Designing a minibinder for elongation factor P hydroxylase

The binder covers a mostly helical surface of elongation factor P hydroxylase from Alteromonadales, where alanine, valine and aromatic side chains lie among glutamines and charged residues.

Target sequence: MHHVDELIALFERTFYADYTTRLVRGEDEPIYLPADENCGYHRIVFAHGFFASALHEIAHWLVAGAERRTREDYGYWYCPDGRSKEQQQAFEQVEVHPQAIEWALSLAAGFPFNVSADNLGGEQTCRFRFQQRVYDKLVRLIEQGFNARTERLLQALSQHYQQPYPLTPERVQWQGIQEQHDAL

Starting binder, 94 residues: RRLTREELYARAEAVIEEAREQKGLSPDITHALLMILRAYFDYLDDDDDEDDESVLENLIDDYEDFLDDSEDASEEDRAAFRLIADEFRELVDQ

The binder meets this surface with helices 2 and 3 and the loop following each. All structures and binding changes here are a model's predictions rather than laboratory measurements. Each design is made from, and compared with, the baseline, meaning the best design so far.

1. Q: What does R38L+S70E do, with mutations in helix 2 and the loop after helix 3? A: It is predicted to diminish binding sharply, so the starting design remains the baseline. Binder R38 has no consistent partner beforehand, and S70 only grazes target Q89. The model cannot place the mutant reliably. Such sparse contacts do not explain the loss, and neither mutation can be blamed individually.

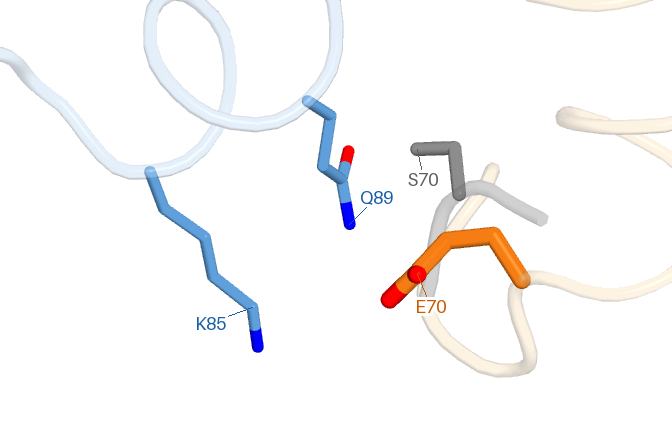
S70E near target K85 and Q89, with the variant overlaid on the earlier pose, the old side chain gray, the new one orange and target residues blue. These views use one predicted model apiece and draw its polar contacts as dashes; the description keeps to bonds found in a majority of the models.

2. Q: How does D45E, in the loop after helix 2, compare? A: Predicted binding is essentially unchanged, and the baseline stays. Binder D45 brushes target N147, whereas the longer glutamate forms salt bridges with target R69 and R149. An acid suits these positively charged neighbours, but plausible new salt bridges need not bring a net gain.

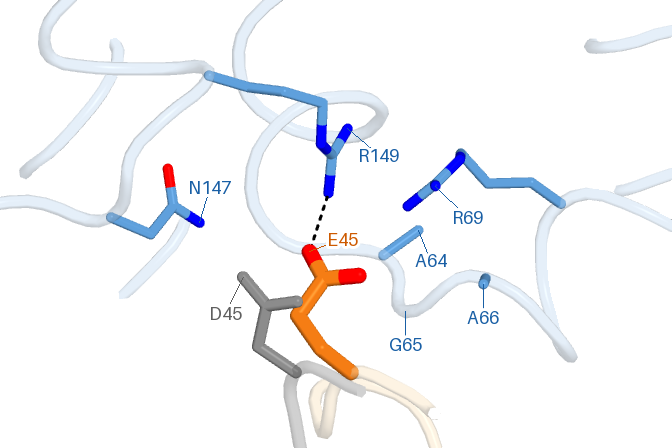
D45E beside target R69, N147 and R149.

3. Q: What follows from F66I in helix 3? A: The modelled interface holds about level, and the mutation is not carried forward. Binder F66 rests against target Q89 and A90, while the smaller isoleucine keeps only Q89. Other contacts come and go, and gains such as a hydrogen bond from binder S70 to target E86 may offset the losses.

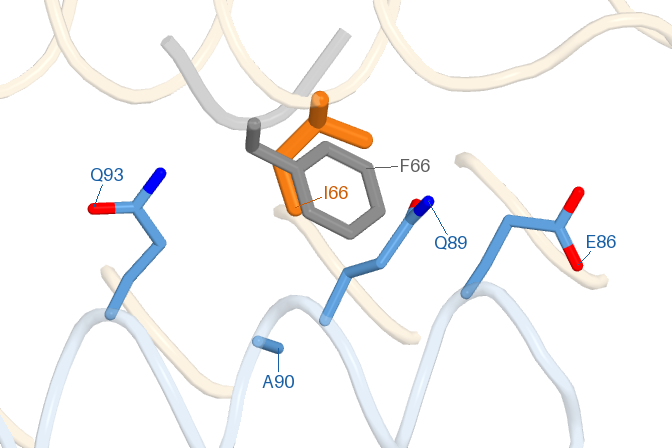
F66I with target E86, Q89, A90 and Q93.

4. Q: How does A32L+A39R, in helix 2, fare? A: By the model, this design is far less likely to bind, and it is set aside. Binder A32 sits against target E86, and binder A39 against target Y76 and V94. The mutant has no dependable placement. Larger side chains may not fit where the helix lies so close to the target, though either mutation or both could be responsible.

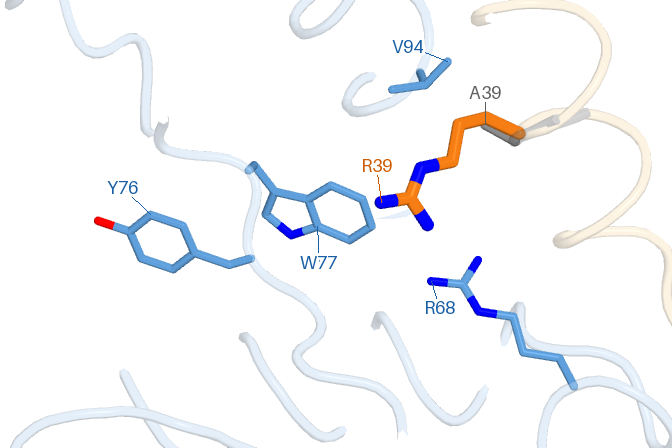
A39R among target R68, Y76, W77 and V94.

5. Q: What is the effect of S70V, in the loop after helix 3? A: It is predicted to boost binding and becomes the baseline. Where serine hardly meets target Q89, valine settles against it. Neighbouring binder D69 also gains contact and a hydrogen bond with that glutamine. The branched nonpolar side chain probably fits against the glutamine's methylene groups, a reminder that polar residues also offer packing surface.

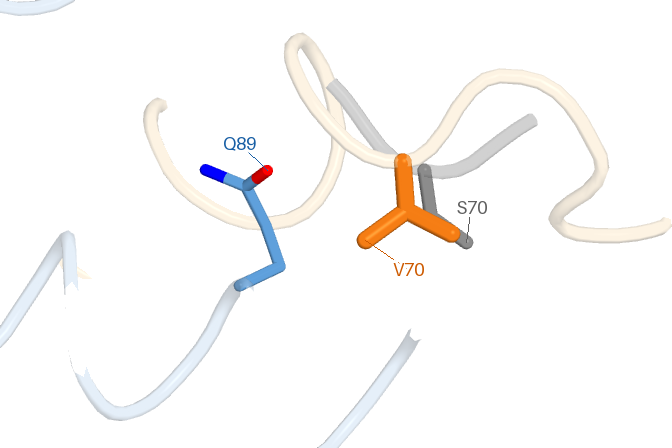
S70V beside target Q89.

6. Q: What happens with Y43L, at the end of helix 2? A: The modelled interface deteriorates, so tyrosine stays. Binder Y43 contacts target V63, Y76, H97 and P98 and hydrogen-bonds to the backbone of target V94. Leucine retains only V63. Its shorter reach and lack of a polar tip are both plausible causes.

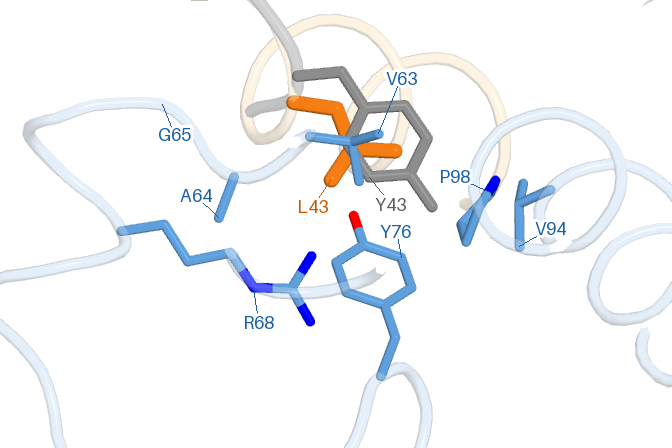
Y43L with target V63, Y76, V94 and P98.

7. Q: How does the model respond to D62P+D65L in helix 3? A: The design is about as likely to bind as the baseline, which is retained. Binder P62 lies against target Q93, which the aspartate only skims. Binder L65 keeps contact with target R133 but cannot form the salt bridge that D65 makes. The effects may cancel, or both may be small.

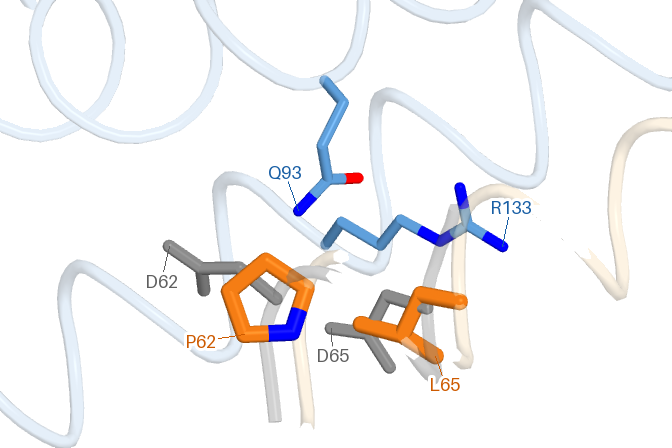
D62P+D65L with target Q93 and R133.

8. Q: What does D69S do at the end of helix 3? A: It is predicted to diminish binding and is dropped. Binder D69 forms salt bridges with target R129 and R133, and both touches and hydrogen-bonds to target Q89. Serine is left with a backbone hydrogen bond to Q89. Its side chain may be too short to engage this group of long target residues.

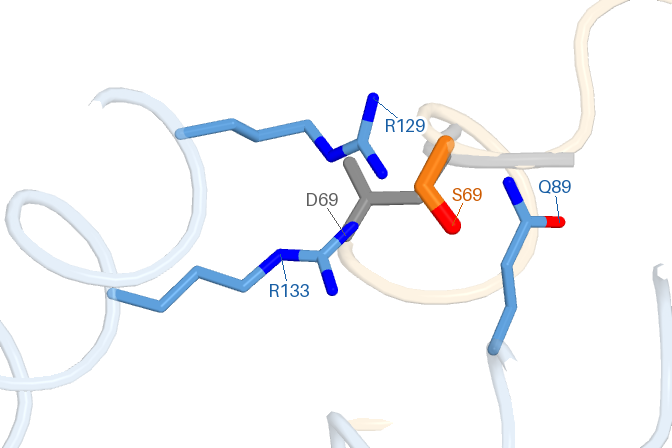
D69S near target Q89, R129 and R133.

9. Q: What does D69R do at the same position? A: The modelled interface improves, giving a new baseline. Binder R69 gives up the aspartate's salt bridges and lies against target Q89 and R133, despite sharing the latter's positive charge. Elsewhere, binder D46 gains a hydrogen bond to the backbone of target A66, and binder D62 a backbone hydrogen bond with target Q93. Taken with D69S, this suggests that position 69 benefits from side-chain contact and does not require a negative charge.

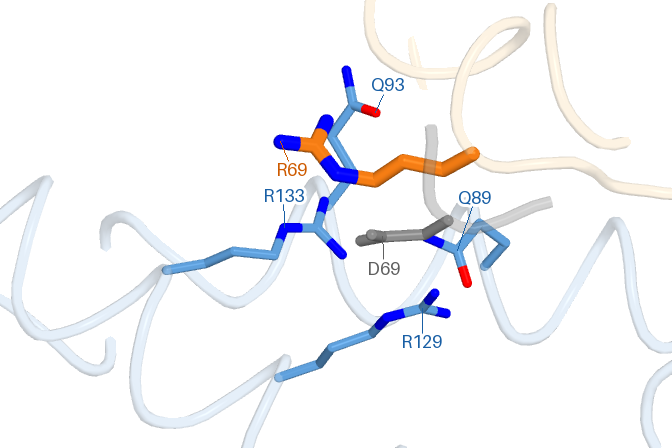
D69R with target Q89, Q93, R129 and R133.

10. Q: How does F66M in helix 3 compare? A: The model makes this design less likely to bind, and phenylalanine is kept. Binder F66 now spans target E86, Q89 and A90, with a backbone hydrogen bond to target Q93. Methionine touches only Q89. Isoleucine also keeps only Q89 without a penalty, so lost coverage is an incomplete explanation. Methionine's flexibility or the changed baseline may matter.

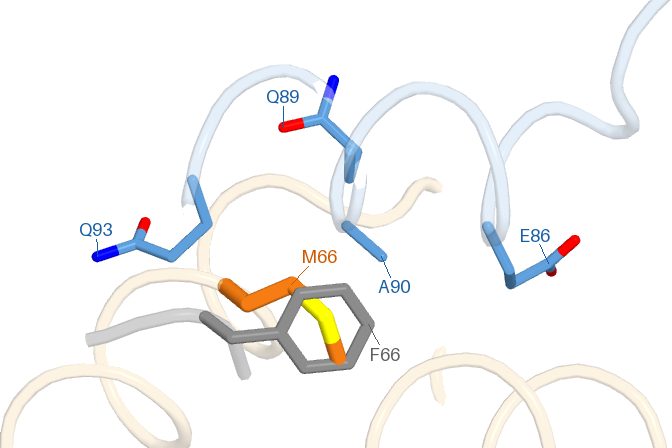
F66M with target E86, Q89, A90 and Q93.

11. Q: What comes of D72E, in the loop after helix 3? A: Predicted binding diminishes, and the baseline stands. Both acids form a salt bridge with target K85, and glutamate even avoids the aspartate's close approach to negatively charged target E86. The contacts do not explain this result.

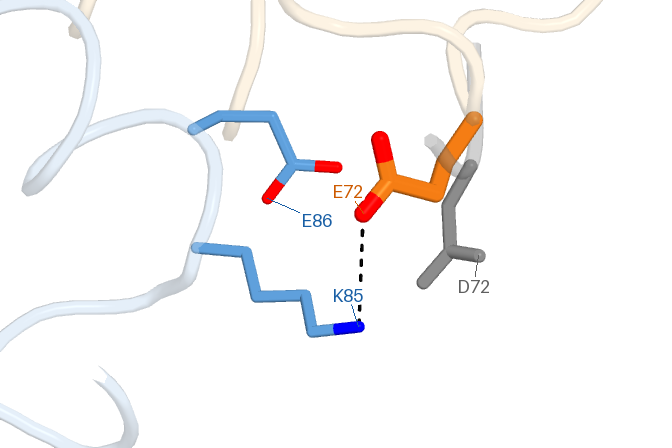
D72E beside target K85 and E86.

12. Q: How does D46P, in the loop after helix 2, fare? A: The modelled interface deteriorates severely, and the mutation is discarded. Binder D46 touches target A66, hydrogen-bonds to its backbone and forms salt bridges with target R69 and R149. With proline, the model finds no trustworthy arrangement of the complex. Proline removes the carboxylate and restricts the backbone, and either change could contribute.

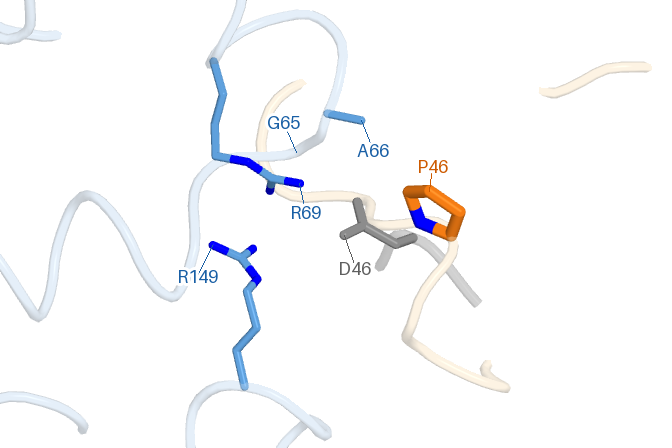
D46P near target G65, A66, R69 and R149.

13. Q: What is the outcome of A32L+A39G in helix 2? A: A large loss of binding is predicted, so both alanines remain. In the baseline, binder A32 meets target E86, and binder A39 meets target W77 and V94. The mutant's position is too uncertain to assign contacts. A32L is shared with design 4, which makes crowding there a suspect, but it is never tested alone. Glycine also removes a packing methyl group and tends to destabilize helices.

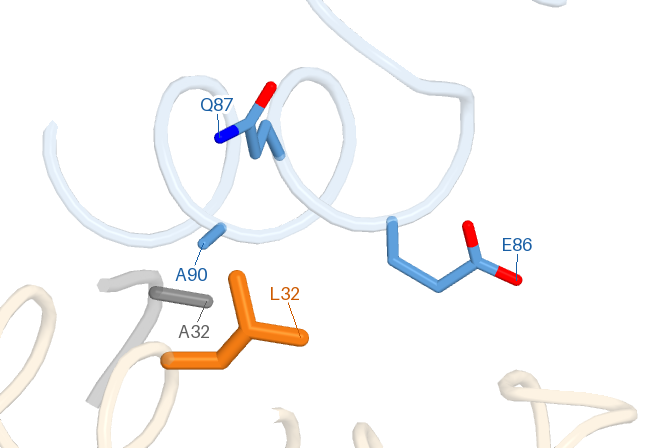
A32L with target E86, Q87 and A90.

14. Q: What follows from D46S, in the loop after helix 2? A: This design is much less likely to bind, by the model, and is not kept. Serine makes only glancing contact with target A66, losing the hydrogen bond there and the salt bridges to target R69 and R149. Binder D45 picks up a bridge to target R149 without rescuing the design. Since serine and proline both fare badly, loss of the carboxylate is a likelier common cause than backbone restriction.

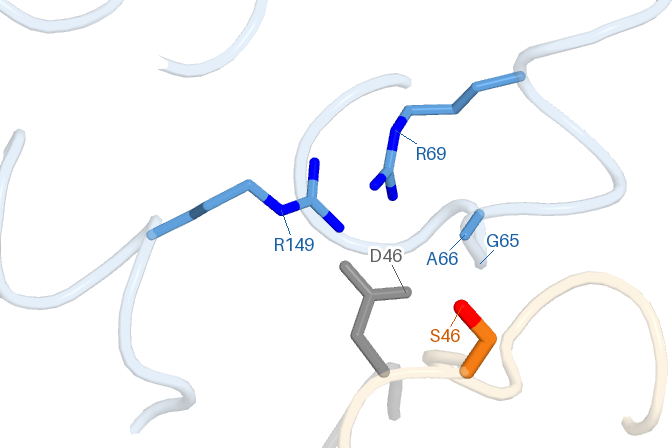
D46S near target G65, A66, R69 and R149.

15. Q: What happens with D42G+Y43E, at the end of helix 2? A: The pair is predicted to boost binding and joins the baseline. Binder G42 keeps the backbone-to-backbone hydrogen bond with target G65, but loses the aspartate's salt bridges to target R68 and R71 and its hydrogen bond to target Y76. Binder E43 still touches target V63 and hydrogen-bonds to target H97, replacing tyrosine's links to target V94 and P98. Elsewhere, binder R38 gains a hydrogen bond to the backbone of target G75, while binder D46 loses its hold on target A66. A polar tip at position 43, which leucine lacks, may help, but the two mutations cannot be credited separately.

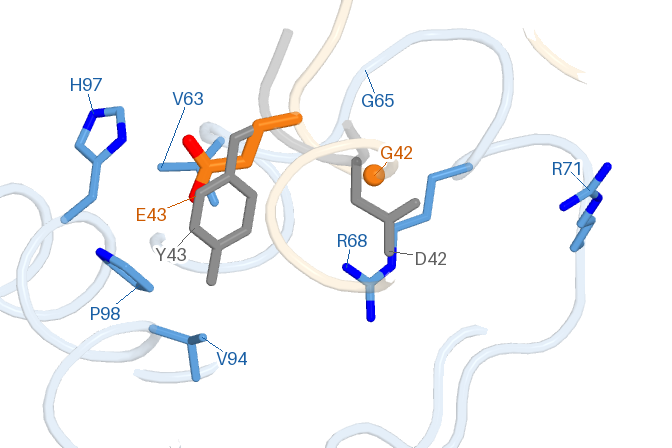
D42G+Y43E with target V63, G65, R68, R71 and H97.

16. Q: How does I29M+H31D, early in helix 2, compare? A: The modelled interface improves, and both mutations are carried forward. Binder M29 lies against target E86 as isoleucine does, and binder D31 preserves histidine's contact and hydrogen bond with target Q87. Elsewhere, binder D65 loses its salt bridge to target R133, and some like-charge neighbours change. These contacts offer no clear reason for the gain, and neither mutation is isolated.

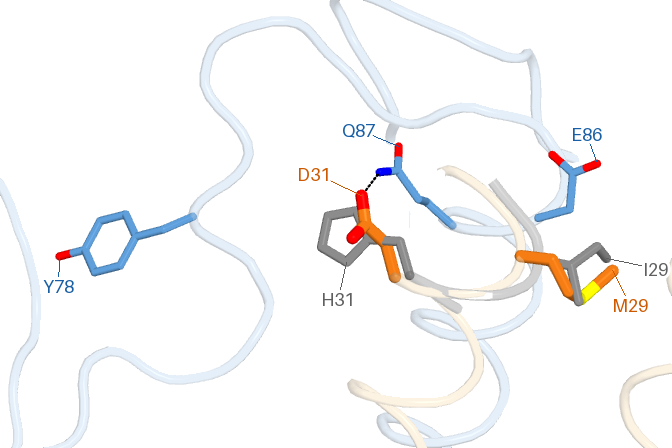
I29M+H31D with target Y78, E86 and Q87.

The best design overall is design 16, which carries I29M+H31D+D42G+Y43E+D69R+S70V. The model is confident in its interface and rates it far more likely to bind than the starting design.

Final binder: RRLTREELYARAEAVIEEAREQKGLSPDMTDALLMILRAYFGELDDDDDEDDESVLENLIDDYEDFLDRVEDASEEDRAAFRLIADEFRELVDQ

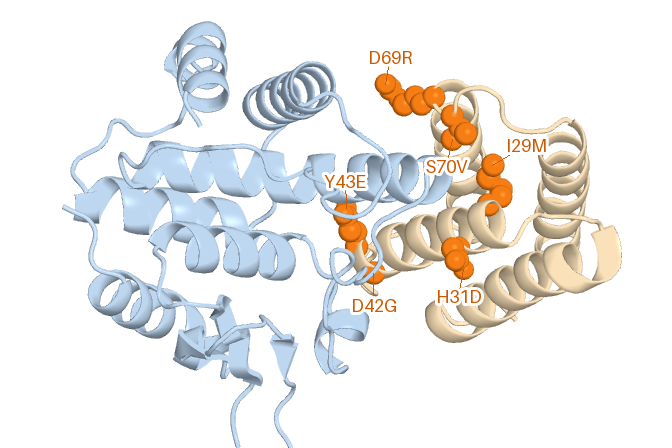
The whole final complex, with the target pale blue, the binder pale orange and side chains that differ from the start as orange spheres.

For this target, the predictions favor a helix that lays nonpolar side chains over target Y76, A90, F91 and V94. Binder M35, I36 and A39 do this, although the first two are never varied. Alanine is the supported choice at binder positions 32 and 39, since both paired replacements bring large predicted losses. Early in that helix, binder M29 and D31 are favored together against target E86 and Q87. At its end, binder G42 and E43 are favored together, offering a backbone hydrogen bond to target G65 and a polar tip to target H97.

Around target Q89, the predictions favor side chains with surface to pack: valine at binder position 70, arginine at 69, and phenylalanine at 66, where isoleucine is tolerated in the starting design. They also favor keeping binder D46, although that evidence comes from an earlier baseline and it is not among the final contacts.

The single mutations to avoid, by the model, are D46P and D46S above all, followed by Y43L, F66M, D69S and D72E. R38L+S70E is strongly disfavored as a pair. Charge pairing alone is a poor guide on this surface, because added salt bridges can leave predicted binding unchanged, while designs that give some up can improve it.